# Side-chain changes in a minibinder against phytanoyl-CoA dioxygenase

The starting design was a 71-residue, three-helix minibinder that sat with its first helix against a bacterial phytanoyl-CoA dioxygenase.

Target: MNSLDIKDVKVLGETPPPQLIASMQETAVDADPSEIQRRFAEDAYVCLPGFFTQDDVSAIREAVFSRLDEAGEITGTPADGIYSGTSQRREKIADLGQFWREISESWALRRVTHSRALHELCDVLLEEASIPQDYLFLRASNFGRKTLLHSDSGFFARMTDKVVTVWISFGDIPLHLGPLFVMEKSHQHPRVTNALAGFDVARDKDKKASWSETPIELAEQLPSRLLTRHMKPGDIVVFGMHLLHGSLDNVDSDQRIRLSCDVRYQAQSKPQDPRYFGPHPGGTTGAGYGELVGAIPLDEEWHIR

Starting binder: MSIEQELYEIMKEAFYLADGKDKETEKEMKKLYERFKKAEEALKKNPNKEVEEKAKKLLEKVKKMLEELLK

The predicted pose of the binder on its target:
């Protein structure tokens, strides 16, 4: 029923007790808009398997992994996404930020992340006309890279919290490869909402964006559960600014790289944050795409947040 | 609005329209191509060498994208 095969599942090195982890509720791509809105209002996420086809996302996967292969980071057939164990990116690429910008602004990616289909879904979820951010977070995550527990509000809700995050799978992501998880109903819990009220990651430099308790500890304390699933190419999860989330650990023994993307849509009627809009978005730090984990060579650790 | 900014906005609209196959989308794509042609003409008339060079790369990218989508 909600039982997942969790034998190989890790979250910060620990296997969650079975009662603290469960499957996401799935929403059909063709569900009534009012049903999508009701689920989003209640849960602060919707999971839409098959929103994009495998063909829609295969070009992205080929483009990204071919570029990483040129930097010595891939072994075997590039689209299989097998990390080589080393990188020549710093030797071969003069500007890592521009390198990642070129991938992140590629036609193959943007026709998906900035598509009419996503625009229309986000209009439904925001209950008004929406607009995508120009900045996005393309993620190539091998063994040892992590997305720690956090909410997106501290990054993207400076001007408005009428923002949603669209997480898109660009491959087959079994639980041991580290798919996205959300913390069930965490957006409603006073301990979470009070702790995050008014937090801005760039203004509040002495605070970390990541939650101090581990995901398992917090699930016990609220209480809550980690909601996740085996993701297929083209599956999406859309979630609001106040829902806690992160990723399971990538513990794949075959060194497969998990490839995914986060893109934000906001209500068009609300002010736009200049960090994330325009032809040259600077991102959270002003470094543009160079600040993103994807711009960091795969043989280097990701330490930001 | 600068020519570079206009070309960037044209490119974003093309992303939005790319998967549509209906007649309304075709009509909008043709309007977008006309908007692109106006930006191309404006760039030819601009005497600023630095602005012209920066915008030329974006112009060629947008041109290839629109021609592919209009096939």
């Amino acid at each position: 029923m909600n039982s997942l095969d969790i034998k190989d599942v890790k979250v910060l090195g620990e296997t969650p007790p079975p009662q603290l982890i469960a499957s996401m509720q799935e929403t059909a791509v063709d569900a009534d808009p009012s049903e999508i809105q009701r689920r989003f209002a209640e849960d602060a996420y919707v999971c839409l398997p098959g929103f994009f086809t495998q063909d829609d996302v295969s070009a992205i996967r080929e483009a990204v992994f071919s570029r990483l292969d040129e930097a010595g980071e891939i072994t075997g057939t590039p689209a299989d996404g097998i990390y080589s164990g080393t990188s020549q990116r710093r030797e071969k690429i003069a500007d890592l930020g521009q390198f990642w910008r070129e991938i992140s602004e590629s036609w193959a990616l943007r026709r998906v992340t900035h598509s009419r289909a996503l625009h229309e879904l986000c209009d439904v979820l925001l209950e008004e006309a929406s607009i995508p951010q120009d900045y996005l977070f393309l993620r190539a995550s091998n063994f040892g890279r992590k997305t720690l527990l956090h909410s997106d509000s501290g990054f993207f809700a400076r001007m408005t919290d009428k923002v949603v995050t669209v997480w898109i799978s660009f491959g087959d992501i079994p639980l041991h490869l580290g798919p996205l998880f959300v913390m069930e109903k965490s957006h409603q819990h006073p301990r979470v909402t009070n702790a995050l009220a008014g937090f801005d990651v760039a203004r509040d430099k002495d605070k970390k964006a990541s939650w101090s308790e581990t995901p398992i500890e917090l699930a016990e304390q609220l209480p809550s559960r980690l909601l996740t699933r085996h993701m297929k190419p083209g599956d999406i999860v859309v979630f609001g600014m106040h829902l806690l989330h992160g990723s399971l650990d990538n513990v794949d023994s075959d060194q497969r790289i998990r490839l995914s993307c986060d893109v934000r849509y906001q209500a068009q009627s609300k002010p736009q944050d200049p960090r994330y809009f325009g032809p040259h978005p600077g991102g959270t730090t002003g470094a543009g795409y160079g600040e993103l984990v994807g711009a960091i060579p795969l043989d280097e650790e990701w330490h930001i947040r | 609005m600068s020519i570079e900014q206009e070309l960037y906005e044209i490119m974003k609209e093309a992303f939005y329209l790319a998967d549509g196959k209906d007649k309304e989308t075709e009509k909008e794509m043709k309007k977008l191509y006309e908007r692109f042609k106006k930006a191309e003409e404006a760039l030819k008339k601009n005497p600023n060498k630095e602005v012209e060079e920066k915008a030329k790369k974006l112009l060629e990218k947008v041109k290839k994208m629109l021609e592919e989508l209009l096939k």

Along helix 1, binder Y8 lay against target D134, G278 and P279, and K12 formed a salt bridge with target D134. Binder F15 met target W107, R110 and H114, while Y16 rested on target R116 and H119. In the following loop, D19 paired with target R111. Binder A18, M65 and L69 also gathered around target W107.

All structures and outcomes here were computed, with nothing measured in a lab.

## Y8->R

The model suggested that Y8->R left affinity far lower than before. The binder's tyrosine had covered target D134, G278 and P279, whereas the arginine design could not be placed reliably. A flexible, charged chain was probably a poor substitute for a ring against glycine and proline, even with an aspartate nearby. The starting design remained the current lead.

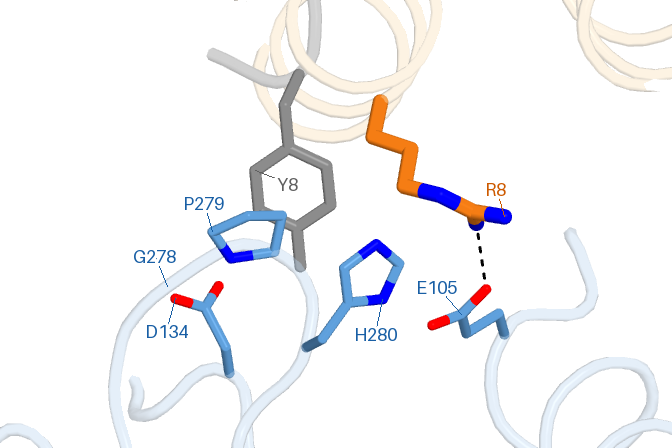
Y8->R, with the old side chain gray, the new one orange, and target D134, G278 and P279 among the residues in blue. Dashes in these pictures mark polar contacts in a single prediction; the description keeps to bonds found in a majority of the models.

## F15->W

Due to F15->W, the predicted interaction was reinforced. Tryptophan touched the same target residues as phenylalanine: W107, R110 and H114. Its larger ring may have covered this patch of aromatic and arginine side chains more fully. This design became the current lead.

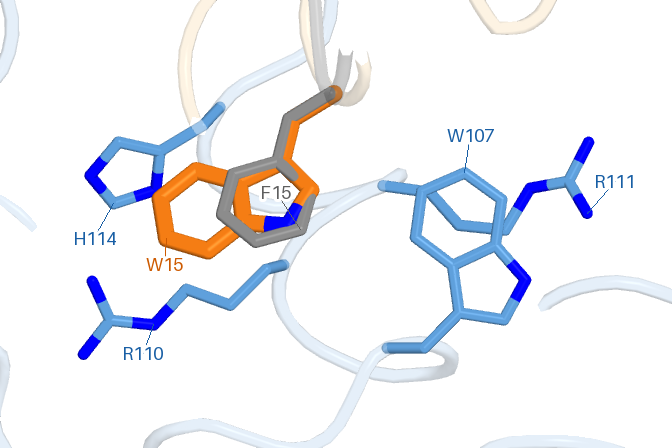
F15->W beside target W107, R110, R111 and H114.

## Y16->L and A18->V

The binder bearing Y16->L and A18->V was predicted to underperform the current lead by a wide margin. Leucine kept a backbone hydrogen bond to target R116 but lost the tyrosine's packing against R116 and H119. Valine, at the end of helix 1, reached target R111 as well as W107. This design alone could not separate their effects, and neither change was kept.

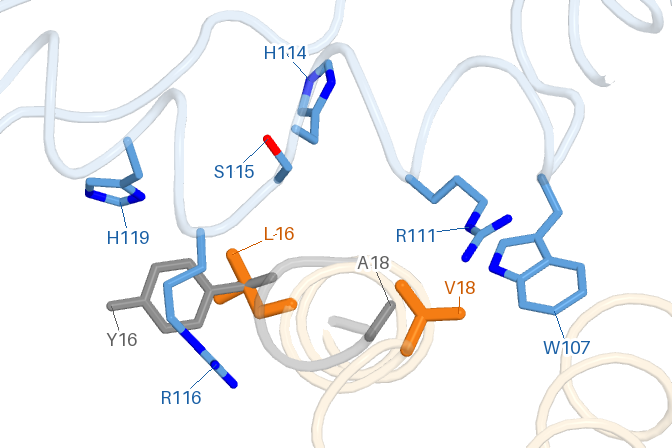
Y16->L and A18->V with target W107, R111, R116 and H119.

## A18->V

For the A18->V design, modelled binding was weaker than that of the current lead. Valine again added a contact with target R111, but binder Y16 lost its backbone hydrogen bond with target R116. The branched side chain may have nudged the helix out of position, and it was dropped. The larger loss in the paired design suggested that Y16->L had done harm too.

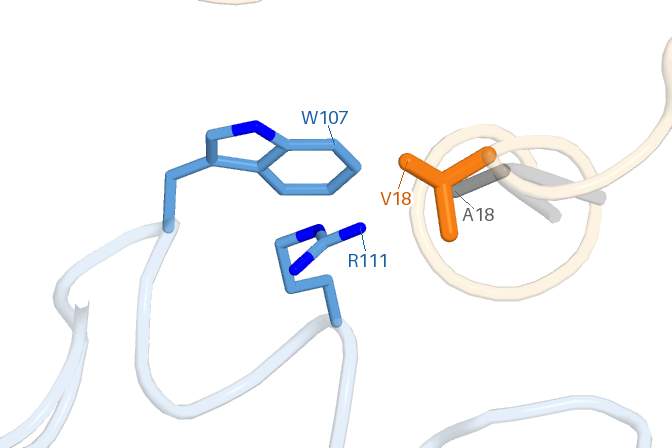
A18->V next to target W107 and R111.

## K12->I

The model put affinity far lower after K12->I. The change removed helix 1's salt bridge to target D134, and no dependable binding arrangement emerged. A short hydrophobic side chain cannot pair with a carboxylate, so the positive charge probably mattered. Lysine stayed.

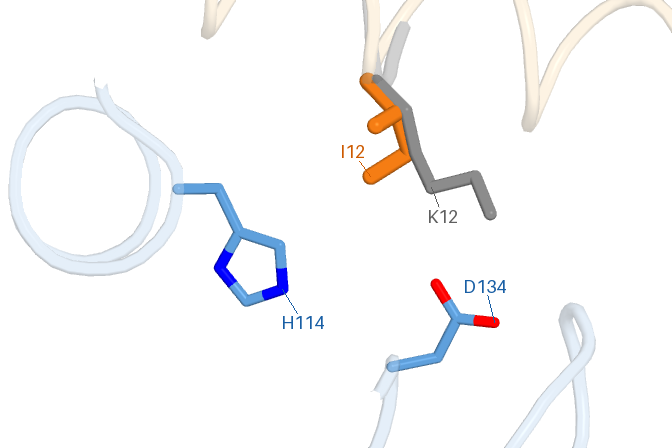
K12->I laid onto the earlier design's pose, near target H114 and D134.

## E68->M

With E68->M, the computed interaction was essentially undisturbed. The glutamate in helix 3 had made no consistent target contact. Methionine reached target W107, while binder K61 lost its hydrogen bond to the backbone of target E105. Gain and loss may have cancelled, and the change was not carried forward.

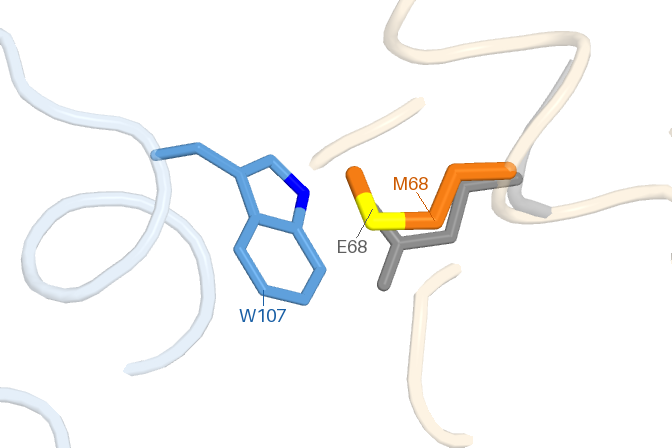
E68->M beside target W107.

## W15->T and Y16->W

The binder bearing W15->T and Y16->W fell far short of the current lead in the predictions. The two original rings had spanned target W107, R110, H114, R116 and H119, and the new design had no trustworthy placement. Shrinking position 15 was a plausible cause, but crowding at 16 could also have contributed. Both changes were discarded.

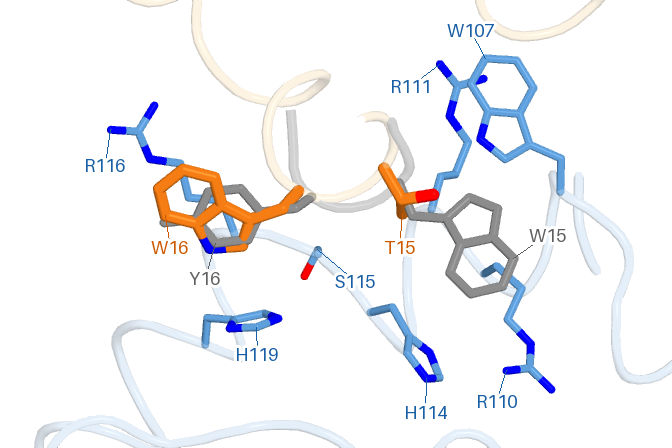
W15->T and Y16->W with target W107, R110, H114, R116 and H119.

## D19->Q

The D19->Q design's expected binding was weaker than that of the current lead. The loop aspartate had formed a salt bridge with target R111, whereas neutral glutamine lay against target S115. That contact apparently did not repay the lost charge pair, so aspartate stayed.

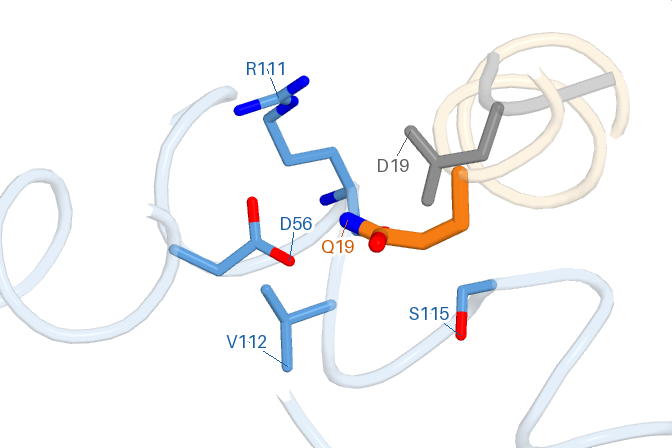
D19->Q among target D56, R111, V112 and S115.

## K61->Y

The model suggested that K61->Y left affinity about where it was. This helix 3 position kept its hydrogen bond to the backbone of target E105, and tyrosine added both packing against target W107 and a bond to its backbone. Meanwhile, binder D19 traded its salt bridge with target R111 for a hydrogen bond to the backbone of target A117, perhaps offsetting the gains. The current lead stood.

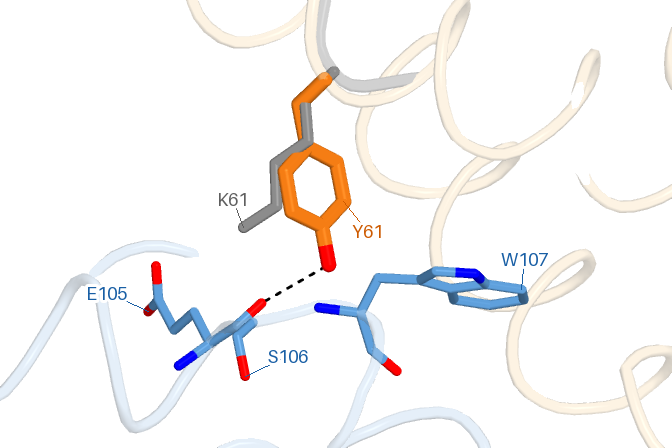
K61->Y near target E105, S106 and W107.

## Y8->H and K12->R

With Y8->H and K12->R together, the modelled interaction was strengthened. Histidine preserved what tyrosine had done in the current lead, hydrogen bonding to target D134 and lying against D134, G278 and P279. Arginine kept the D134 salt bridge and added a hydrogen bond to the backbone of target P132, plausibly through its longer reach and extra donors. Binder Y16 lost its backbone bond with target R116. Neither change was tested alone, and both passed into the current lead.

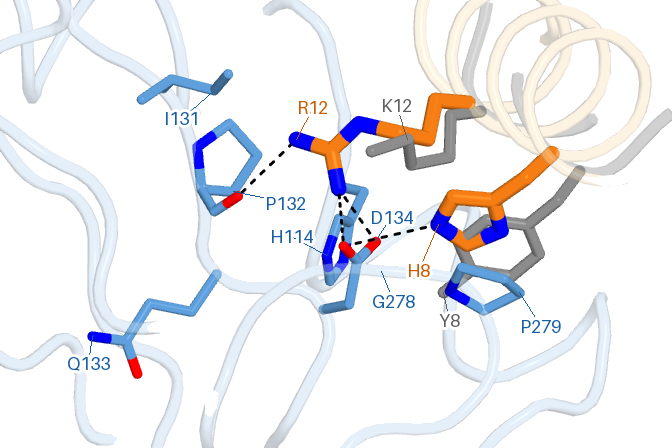
Y8->H and K12->R with target P132, D134, G278 and P279.

## Y16->Q

The binder bearing Y16->Q underperformed the current lead in predicted binding. Glutamine still touched target R116 but no longer H119, which suggested that the ring was needed to span both. A new salt bridge from binder E28 to target R116 did not appear to compensate, and tyrosine was retained.

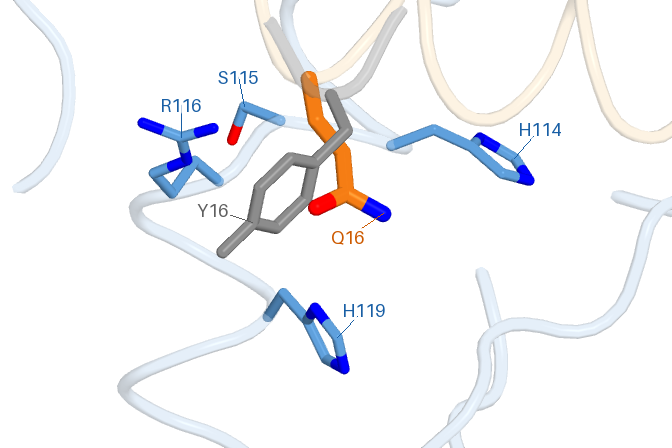
Y16->Q beside target R116 and H119.

## Y16->T

For the Y16->T design, computed binding was much weaker than that of the current lead. Threonine touched target R116 and hydrogen bonded to the backbone of target H114, but gave up H119. Binder R12 also lost its bond to target P132. Like leucine and glutamine, threonine seemed unable to replace the ring's broad surface, and it was dropped.

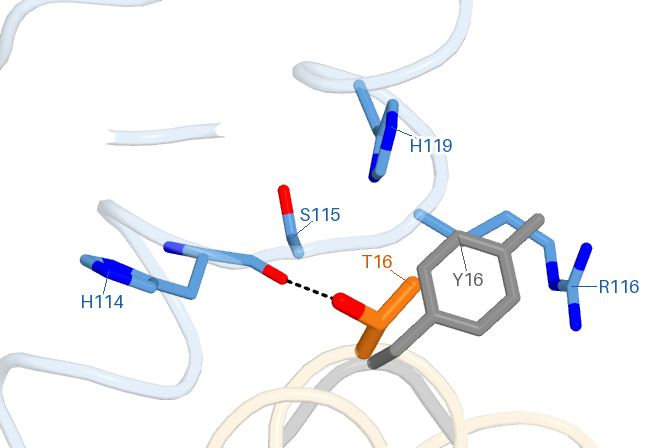
Y16->T with target H114, S115, R116 and H119.

## R12->K and W15->Y

According to the model, R12->K with W15->Y left affinity roughly unchanged. Lysine held the salt bridge to target D134 without the bond to P132, and tyrosine met target W107, R110 and H114 as tryptophan had. This suggested some latitude as long as charge and ring were preserved, although opposing effects could not be excluded. The current lead kept R12 and W15.

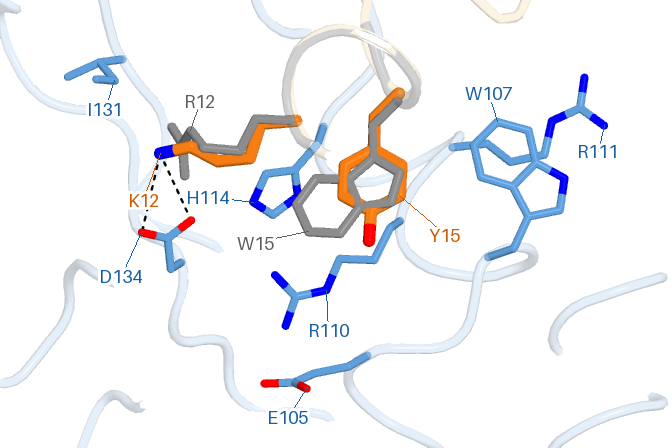
R12->K and W15->Y near target W107, R110, H114 and D134.

## D19->F

Due to D19->F, the interaction was predicted to be reinforced. The loop exchanged its salt bridge with target R111 for packing against target D56, R111 and V112. Binder Y16 regained its backbone bond with target R116, A18 reached target R111 and E68 reached target W107, while K61 lost its bond to the backbone of target E105. Given the glutamine result, the charge seemed dispensable only when enough packing replaced it. This design became the current lead.

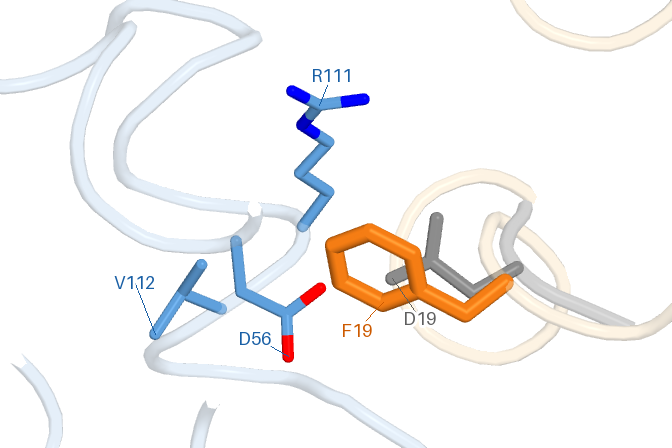
D19->F among target D56, R111 and V112.

## Y8->H, K12->R, F15->W and D19->F combined

The best design overall carried these four changes. Its predicted binding was far better than that of the starting design, and its interface was modelled with confidence.

Final binder: MSIEQELHEIMREAWYLAFGKDKETEKEMKKLYERFKKAEEALKKNPNKEVEEKAKKLLEKVKKMLEELLK

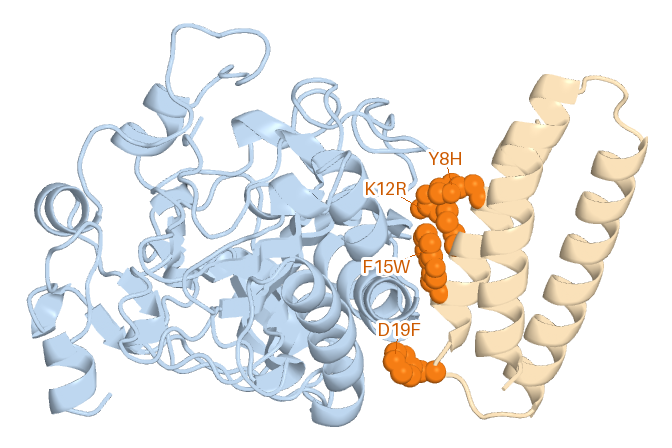
The whole final complex, with the target pale blue, the binder pale orange and the changed side chains as orange spheres.

The predictions favored an interface carried by binder helix 1 and the following loop. Position 8 suited a hydrogen-bonding ring, histidine or tyrosine, against target D134, G278 and P279, and position 12 called for a positive charge facing D134. Position 15 suited an aromatic on target W107, R110 and H114, with tryptophan ahead of phenylalanine. Tyrosine did best at 16, spanning target R116 and H119, and phenylalanine did best at 19, against target D56, R111 and V112.

Binder M65 and L69 supplied hydrophobic contact with target W107, but adding more from positions 61 or 68 brought no predicted gain. The predictions disfavored arginine at 8, isoleucine at 12, non-aromatic residues at 16, valine in place of alanine at 18, glutamine at 19, and threonine at 15 paired with tryptophan at 16.